# Antibody Fv swaps against a Domibacillus DUF1871 protein

The antibody covers a patch of loops and helices on the DUF1871 domain-containing protein from Domibacillus. The surface combines aromatic rings, acidic side chains, proline and exposed backbone.

Target sequence: MNETAQLNFALADVLQAFDPYKAGEGFYETEMADAIFAVHQQEDAVQLAAEIRRIYEHSFDEPMPGGNPIKLAETLLVIKNNSSCSL

Starting Fv: VH: QVQLVQSGAEVKKPGASVKVSCKASGYTFTDFVIHWVRQAPGQGLEWMGYIIPESGETKYNEKFKGKATMTSDTSASTAYMELSSLRSDDTAVYYCARRDASSKRFFGYWGQGTTVTVSS VL: DIVMTQSPSTLSASVGDRVTITCKASQSVDDRVAWYQQKPGKAPKLLISDATTLQSGVPSRFSGSGSGTEFTLTISSLQPDDFATYFCQQLTNGTSTFGQGTKLEIK

The predicted pose of the binder on its target:
């Protein structure tokens, strides 16, 4: 499995636990895919959190419970940044 | 089971106010938005707005701004909608509704409705 | 506001018939349309979400199709329990509008 695939699996593992709408496991497959794409496009946790909120709110058409997911975004960026640091 | 149980029918005079309640059970009340929908006699459905029980934050259909006030009491798992300065064309059945988890955005759970009649 | 226009307003049909109800949006709503069944004195019941997704417990004779501006609800073989009024709903940007309803009467 290449490094990008390993990274995406690690990101998905974190995102699987994120259930802001209490919809349950398996109801966020599209949102998780879009969030993973956003992680690859974003370097800033505040911008990433806003994009993740936008993705989920677009699907549910209700404000995201708990507001901007800053802690989630920080965790995802740490995972991405660690995958590129091979010393 | 998710249930939304509303307060009973109300008969009011023009100019009065009414407060309709919607008691939630079978789930954690603060986890879901509560929507309000009205249906005038023999008419279609009309979305009025929602309340977020966790924060108290609301969004109103512009038509009902100044007419409707939505609140909630998280300790009682109950949402409220107050209608002020009642007129005869406020006569309708008022429903509370909640998103079904599997539908993501559409209303899978409804209260039984509260009939509000405004007559002189 | 996005206007949802249903047709027909009233439909008479017999048990066993295939019936189709159409909903037209005044602008594109992608697939963000639901269909509800309402019987007299009862709250609406969600049948179809996101244009085509059949809700749990809804008979398979119900189906939905469409995207963009035109949507249909189909009952493949009408049963006596299907006598009701049907509404479409759009929900976009956190706001919602409903169609005016289609009353399905058994001939």
């Amino acid at each position: 499995m290449n490094e990008t695939a390993q990274l995406n699996f690690a990101l998905a593992d974190v995102l699987q636990a994120f259930d802001p709408y209490k919809a349950g496991e398996g109801f966020y497959e599209t949102e998780m895919a879009d969030a993973i794409f956003a992680v690859h496009q974003q370097e800033d946790a505040v911008q990433l959190a806003a994009e993740i909120r936008r993705i989920y709110e677009h699907s549910f058409d209700e404000p995201m419970p708990g507001g901007n997911p800053i802690k989630l975004a920080e965790t995802l960026l740490v995972i991405k940044n660690n995958s590129s640091c091979s010393l | 089971q998710v249930q939304l149980v509303q307060s009973g029918a109300e008969v009011k005079k023009p100019g009065a106010s009414v407060k309709v309640s919607c008691k939630a059970s079978g789930y954690t009340f603060t986890d879901f938005v509560i929507h309000w929908v009205r249906q005038a006699p023999g008419q279609g459905l009309e979305w009025m707005g929602y309340i977020i029980p966790e924060s108290g934050e609301t969004k109103y259909n512009e038509k009902f701004k100044g007419k409707a006030t939505m609140t909630s009491d998280t300790s009682a798992s109950t949402a409220y909608m107050e209608l002020s300065s009642l007129r005869s064309d406020d006569t309708a059945v008022y429903y509370c509704a909640r998103r079904d988890a599997s539908s993501k955005r559409f209303f899978g759970y409804w209260g039984q409705g509260t009939t509000v009649t405004v007559s002189s | 506001d996005i206007v949802m226009t249903q047709s027909p307003s009233t439909l008479s049909a017999s048990v066993g018939d295939r019936v189709t109800i159409t909903c037209k949006a005044s602008q594109s709503v992608d697939d963000r349309v639901a269909w509800y069944q309402q019987k007299p004195g009862k709250a609406p019941k969600l049948l179809i979400s996101d244009a085509t997704t059949l809700q749990s417990g809804v008979p398979s004779r119900f189906s939905g199709s469409g995207s963009g501006t035109e949507f249909t609800l189909t009952i493949s073989s009408l049963q006596p329990d299907d006598f009701a009024t049907y509404f479409c709903q759009q929900l976009t940007n956190g706001t919602s509008t409903f169609g005016q309803g289609t009353k399905l009467e058994i001939k």

All structures and outcomes here are predictions from a model, and none has been checked by experiment. Residues are numbered sequentially along each chain, without an antibody numbering scheme. Each step is made on, and compared with, the best design so far, called the current lead.

## Step 1: heavy-chain F32Y and H35K

Heavy-chain F32Y and H35K, both in CDR-H1, leave predicted binding about unchanged. The tyrosine rests against target K22 as the phenylalanine does. The lysine replaces histidine's hydrogen bond to target E62 with a salt bridge, while heavy-chain R105 loses its packing against target D61. The pair brings no net gain, and the starting design remains the current lead.

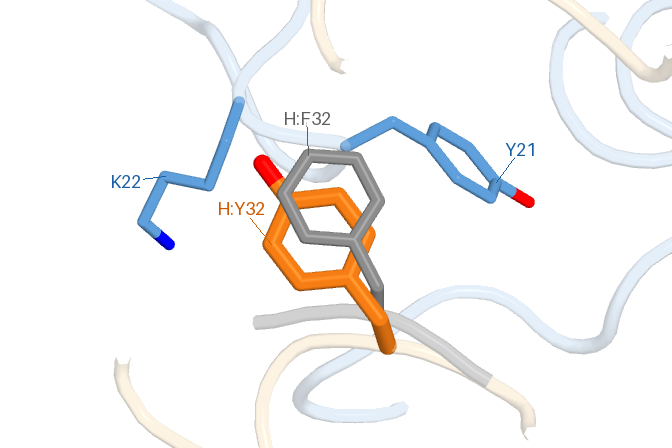
Heavy-chain F32Y beside target Y21 and K22, with the old side chain in gray, the new one in orange and target residues in blue. The close-ups each come from a single predicted structure, whose polar contacts are dashed; some don't hold up in repeat predictions, and the text doesn't count them.

## Step 2: heavy-chain K104S

Predicted binding is essentially unchanged by heavy-chain K104S in CDR-H3. The lysine forms a salt bridge with target E31, hydrogen-bonds to the backbone of target F27 and lies against target F60. Serine keeps none of this, and heavy-chain R105 stops packing against target D61. A new salt bridge between heavy-chain E57 and target R53 may compensate, or the lysine may contribute little overall. The swap is not kept.

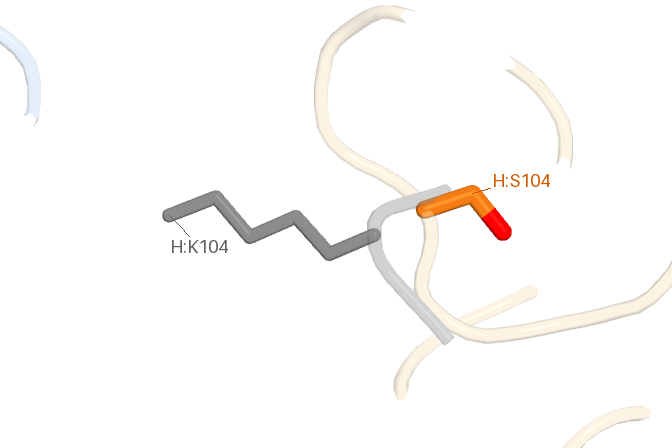
Heavy-chain K104S, with the old binder laid onto the new pose and no target residue close enough to draw.

## Step 3: heavy-chain K104D

Heavy-chain K104D also leaves predicted binding about unchanged. Aspartate makes no lasting target contact, while heavy-chain E57 again pairs with target R53 and heavy-chain R105 gains a hydrogen bond to the backbone of target F60. Since even charge reversal is tolerated, a positive charge here appears dispensable. The current lead stays.

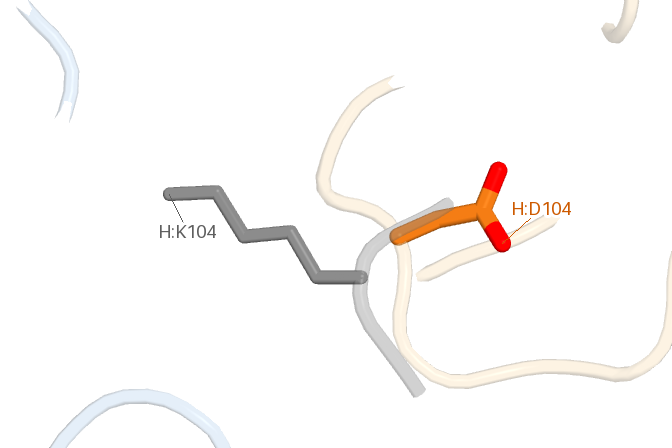
Heavy-chain K104D, with the old binder overlaid on the new pose and no target residue within drawing range.

## Step 4: heavy-chain K104Y

With heavy-chain K104Y, predicted binding is improved. Tyrosine gives up the lysine's polar contacts and settles against target F27, S59 and F60. A ring probably suits these two phenylalanines better than a flexible lysine does, and it reaches a surface that serine and aspartate miss. This design becomes the current lead.

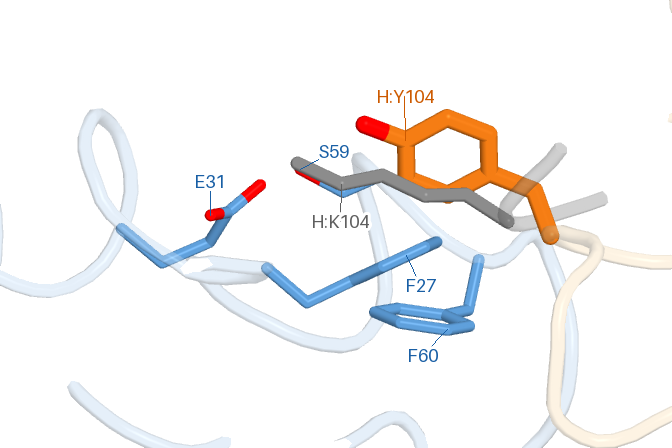
Heavy-chain K104Y with target F27, E31, S59 and F60.

## Step 5: light-chain V33F and L91H

Together, light-chain V33F and L91H improve predicted binding. In CDR-L3, histidine keeps the leucine's packing against target D61 and adds a hydrogen bond to that residue's backbone, which a leucine side chain cannot make. Light-chain position 33, in CDR-L1, has no steady target contact before or after. Elsewhere, heavy-chain R99 loses its salt bridge with target E62.

The new hydrogen bond is a plausible source of the gain, but the phenylalanine could act indirectly, and neither swap is tested alone. Both are carried forward.

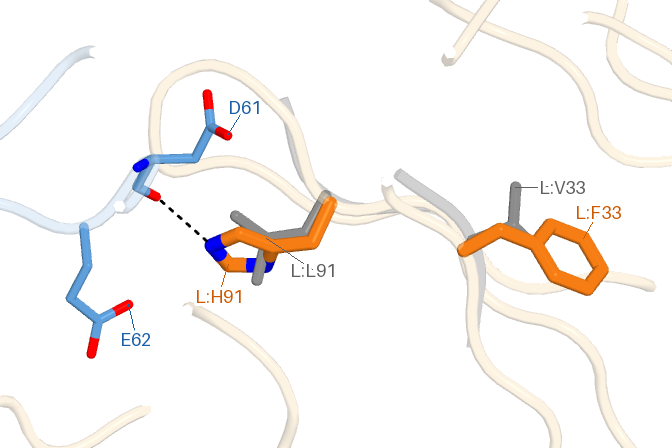
Light-chain L91H and V33F with target D61 and E62.

## Step 6: heavy-chain Y104H and R105T

Heavy-chain Y104H and R105T reduce predicted binding. Histidine still lies against target F27 and F60 and also touches S59. Threonine hydrogen-bonds to the backbone of target F60, but lacks the arginine's salt bridge and packing with target D61 and its bond to the S59 backbone. Heavy-chain contacts with target P63 and P65 also thin out. Losing arginine may be the larger cost, though the two swaps cannot be separated. Neither is kept.

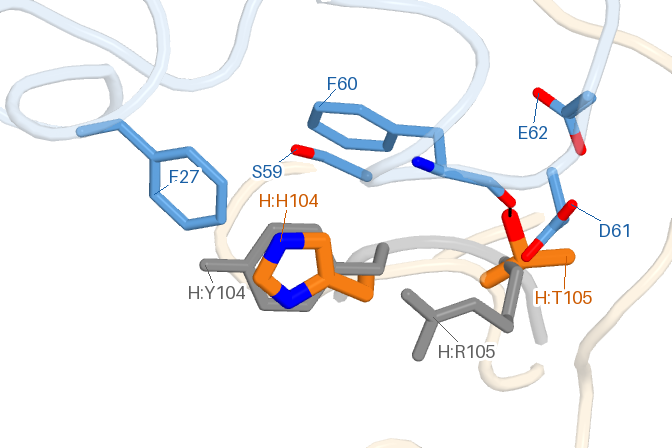
Heavy-chain Y104H and R105T with target F27, S59, F60, D61 and E62.

## Step 7: heavy-chain R105N

Heavy-chain R105N sharply reduces predicted binding. Asparagine hydrogen-bonds to the backbone of target F60 and D61 and touches target E62, but cannot replace the arginine's salt bridge with D61. Light-chain R32 also loses its salt bridge and packing with that aspartate. Stripping two positive partners from one acidic residue may explain the drop. The current lead keeps its arginine.

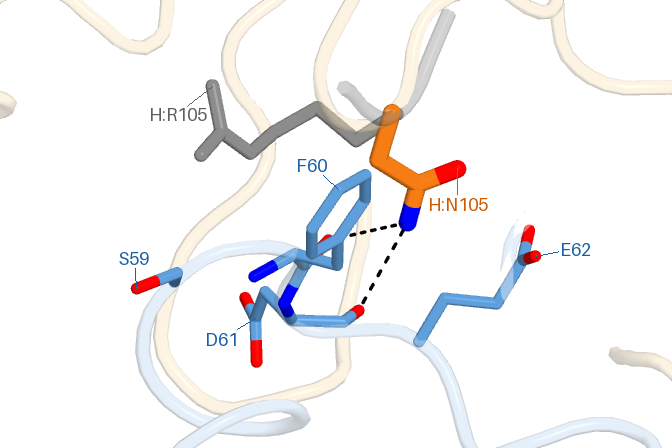
Heavy-chain R105N with target S59, F60, D61 and E62.

## Step 8: heavy-chain R105H

After heavy-chain R105H, predicted binding is greatly reduced. Histidine bonds to the backbone of target S59 and F60 and lies against F60 and D61, but this shorter, mostly neutral side chain makes no salt bridge. Light-chain R32 stops packing against target D61, and heavy-chain V33 and I52 lose touch with target P63 and P65, respectively. Backbone hydrogen bonds apparently do not cover these losses, and the swap is dropped.

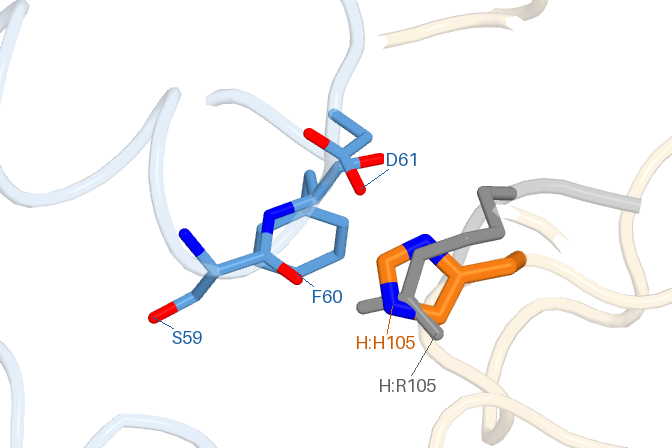
Heavy-chain R105H with target S59, F60 and D61.

## Step 9: heavy-chain H35N and Y104S

Combining heavy-chain H35N and Y104S reduces predicted binding by a large margin. Neither smaller side chain holds a target contact, so the hydrogen bond to target E62 and the ring packing against target F27 and F60 disappear. Heavy-chain R105 also loses its salt bridge with target D61. Steps 2 and 4 suggest that serine accounts for part of the cost, while asparagine's share is unknown. The current lead stands.

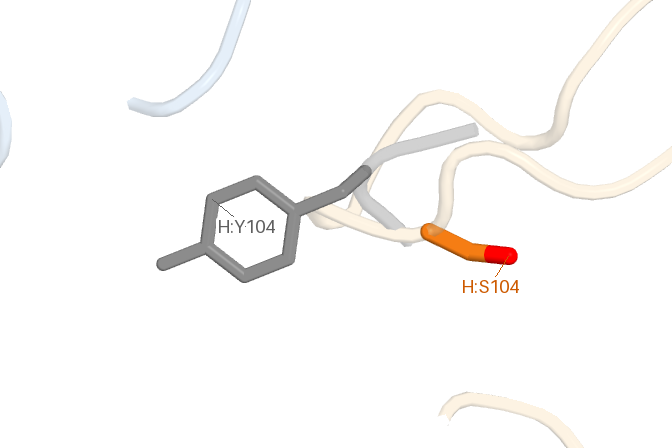
Heavy-chain Y104S, with the old binder laid onto the new pose and no target residue near enough to show.

## Step 10: heavy-chain I52M

Heavy-chain I52M in CDR-H2 improves predicted binding. Methionine touches target P63 and P65 just as isoleucine does, so the visible gains lie elsewhere. Heavy-chain E54 bonds to the backbone of target G66, heavy-chain E57 meets target P63, and heavy-chain R99 regains its salt bridge with target E62. A few contacts lapse, including heavy-chain V33 against target P63. The flexible, unbranched side chain may let the loop settle more closely over the prolines. This design becomes the current lead.

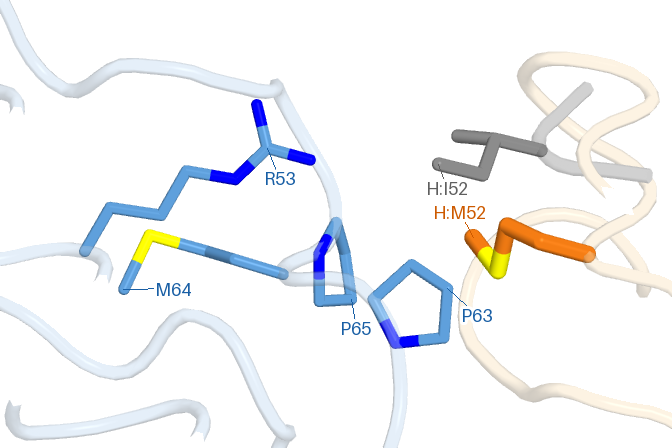
Heavy-chain I52M with target R53, P63, M64 and P65.

## Step 11: heavy-chain R99W

With heavy-chain R99W in CDR-H3, predicted binding is strongly reduced. Arginine lies against target Y21, F60 and E62, hydrogen-bonds to the Y21 backbone and forms a salt bridge with E62. Tryptophan retains only the packing against Y21 and E62, and heavy-chain Y104 loses touch with target F27. Bulk seems a poor substitute for arginine's reach and polar tip. The swap is discarded.

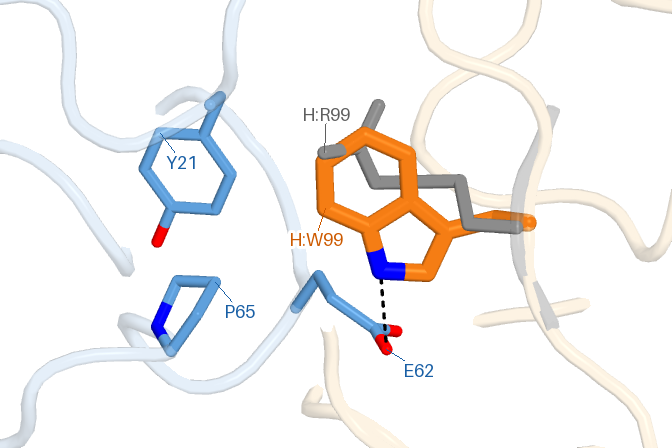
Heavy-chain R99W with target Y21, E62 and P65, the old binder laid onto the new pose.

## Step 12: heavy-chain R99I and S102I

Heavy-chain R99I and S102I leave predicted binding much reduced. Of the arginine's contacts, heavy-chain I99 keeps only packing against target E62. Heavy-chain S102 merely grazes target F27, and its replacement makes no steady contact. Given step 11, arginine's removal is the likelier cause, although S102I is not tested alone. Both swaps are dropped.

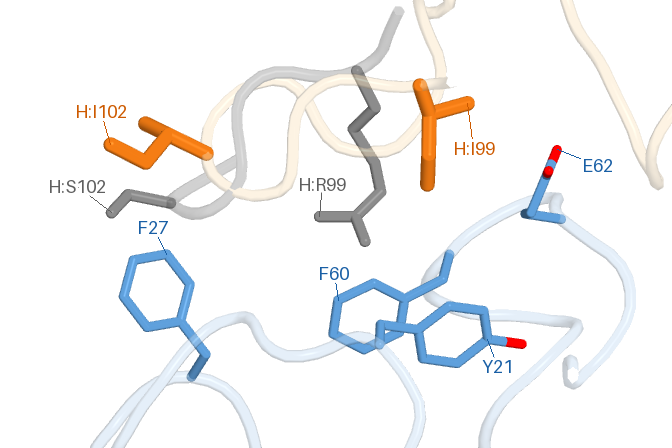
Heavy-chain R99I and S102I with target Y21, F27, F60 and E62.

## Step 13: heavy-chain R105N

Heavy-chain R105N, now made with heavy-chain M52 in place, leaves predicted binding about unchanged. As in step 7, asparagine trades the salt bridge with target D61 for backbone hydrogen bonds to target F60 and D61 and packing against E62. This time no other contact is lost: light-chain R32 has no salt bridge with target D61 to give up. The added CDR-H2 contacts may also make the arginine less necessary. The swap is not adopted.

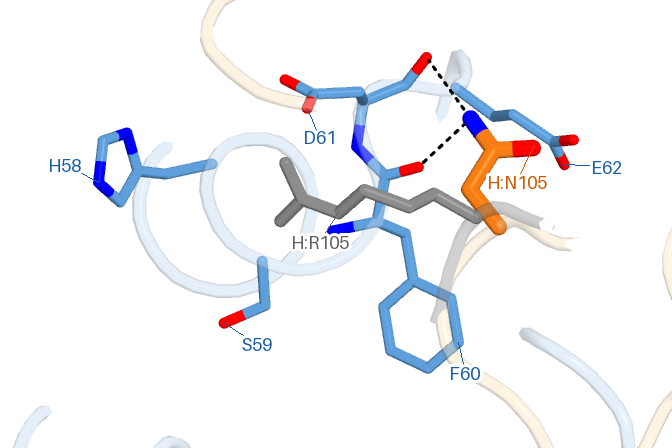
Heavy-chain R105N with target H58, S59, F60, D61 and E62.

## Step 14: heavy-chain M52A and F107L

Under heavy-chain M52A and F107L, predicted binding is roughly unchanged. Alanine touches target P63 but no longer reaches P65, and heavy-chain position 107 in CDR-H3 has no steady target contact either way. Heavy-chain E57 loses its salt bridge with target R53, while heavy-chain R105 gains packing against target D61. The contacts do not explain why so small a residue is tolerated; perhaps shedding isoleucine's branch matters more than methionine's length. The current lead stays.

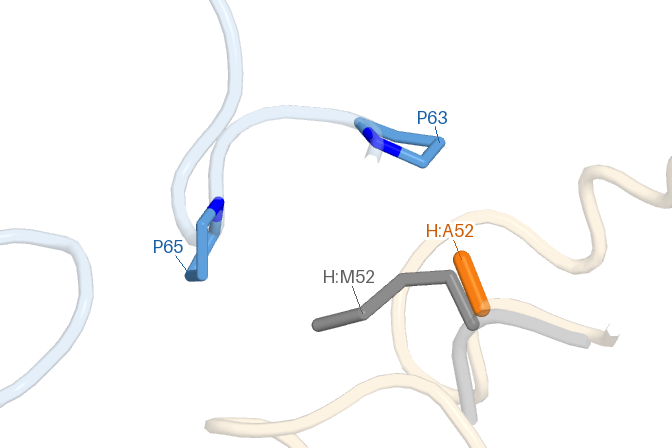
Heavy-chain M52A with target P63 and P65.

## Step 15: heavy-chain F107L

Heavy-chain F107L alone leaves predicted binding essentially unchanged. Neither side chain engages the target, and the lapse of a hydrogen bond from the light-chain N93 backbone to target D61 has no evident cost. This makes it less likely that leucine masks a penalty from alanine in step 14. The swap is not kept.

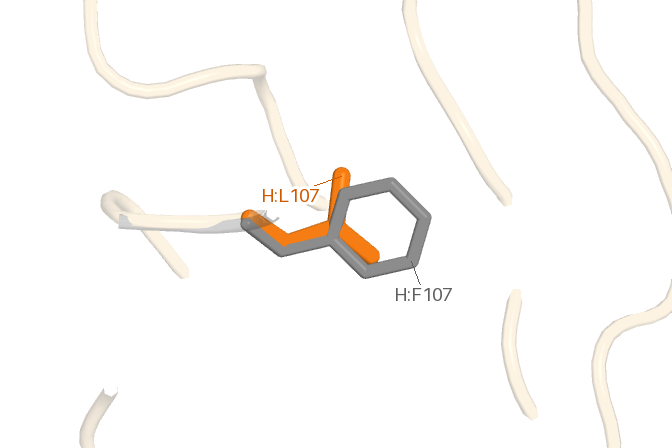
Heavy-chain F107L, with no target residue close enough to draw.

## The resulting design: heavy-chain I52M and K104Y, light-chain V33F and L91H

The best design overall comes from step 10. Its predicted binding is greatly improved over the start, and its interface is modelled with moderate confidence.

Final Fv: VH: QVQLVQSGAEVKKPGASVKVSCKASGYTFTDFVIHWVRQAPGQGLEWMGYIMPESGETKYNEKFKGKATMTSDTSASTAYMELSSLRSDDTAVYYCARRDASSYRFFGYWGQGTTVTVSS VL: DIVMTQSPSTLSASVGDRVTITCKASQSVDDRFAWYQQKPGKAPKLLISDATTLQSGVPSRFSGSGSGTEFTLTISSLQPDDFATYFCQQHTNGTSTFGQGTKLEIK

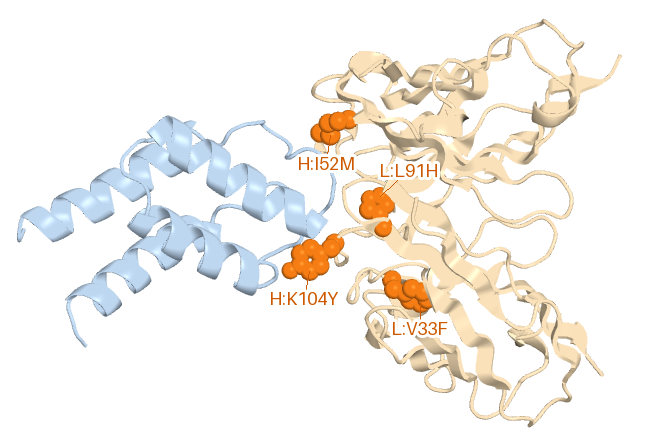
The whole final complex, with the target in pale blue, the binder in pale orange and side chains that differ from the start as orange spheres.

## What this target wants from a binder

The predictions favor arginine at heavy-chain 99, spanning target Y21, F60 and E62, and tyrosine at heavy-chain 104, against target F27 and F60. Heavy-chain H35 adds a hydrogen bond to target E62, and lysine is tolerated there alongside heavy-chain F32Y. Over target P63 and P65, methionine is preferred to isoleucine at heavy-chain 52, though alanine also appears acceptable.

Around target D61, the predictions favor charged and hydrogen-bonding partners. Light-chain H91 is favored as a pair with light-chain F33. Arginine is the safest choice at heavy-chain 105, where asparagine is tolerated only after heavy-chain I52M.

The predictions argue against hydrophobic replacements for heavy-chain R99, against shrinking heavy-chain 35 and 104 together, and against removing the charge at heavy-chain 105 without checking the surrounding interface.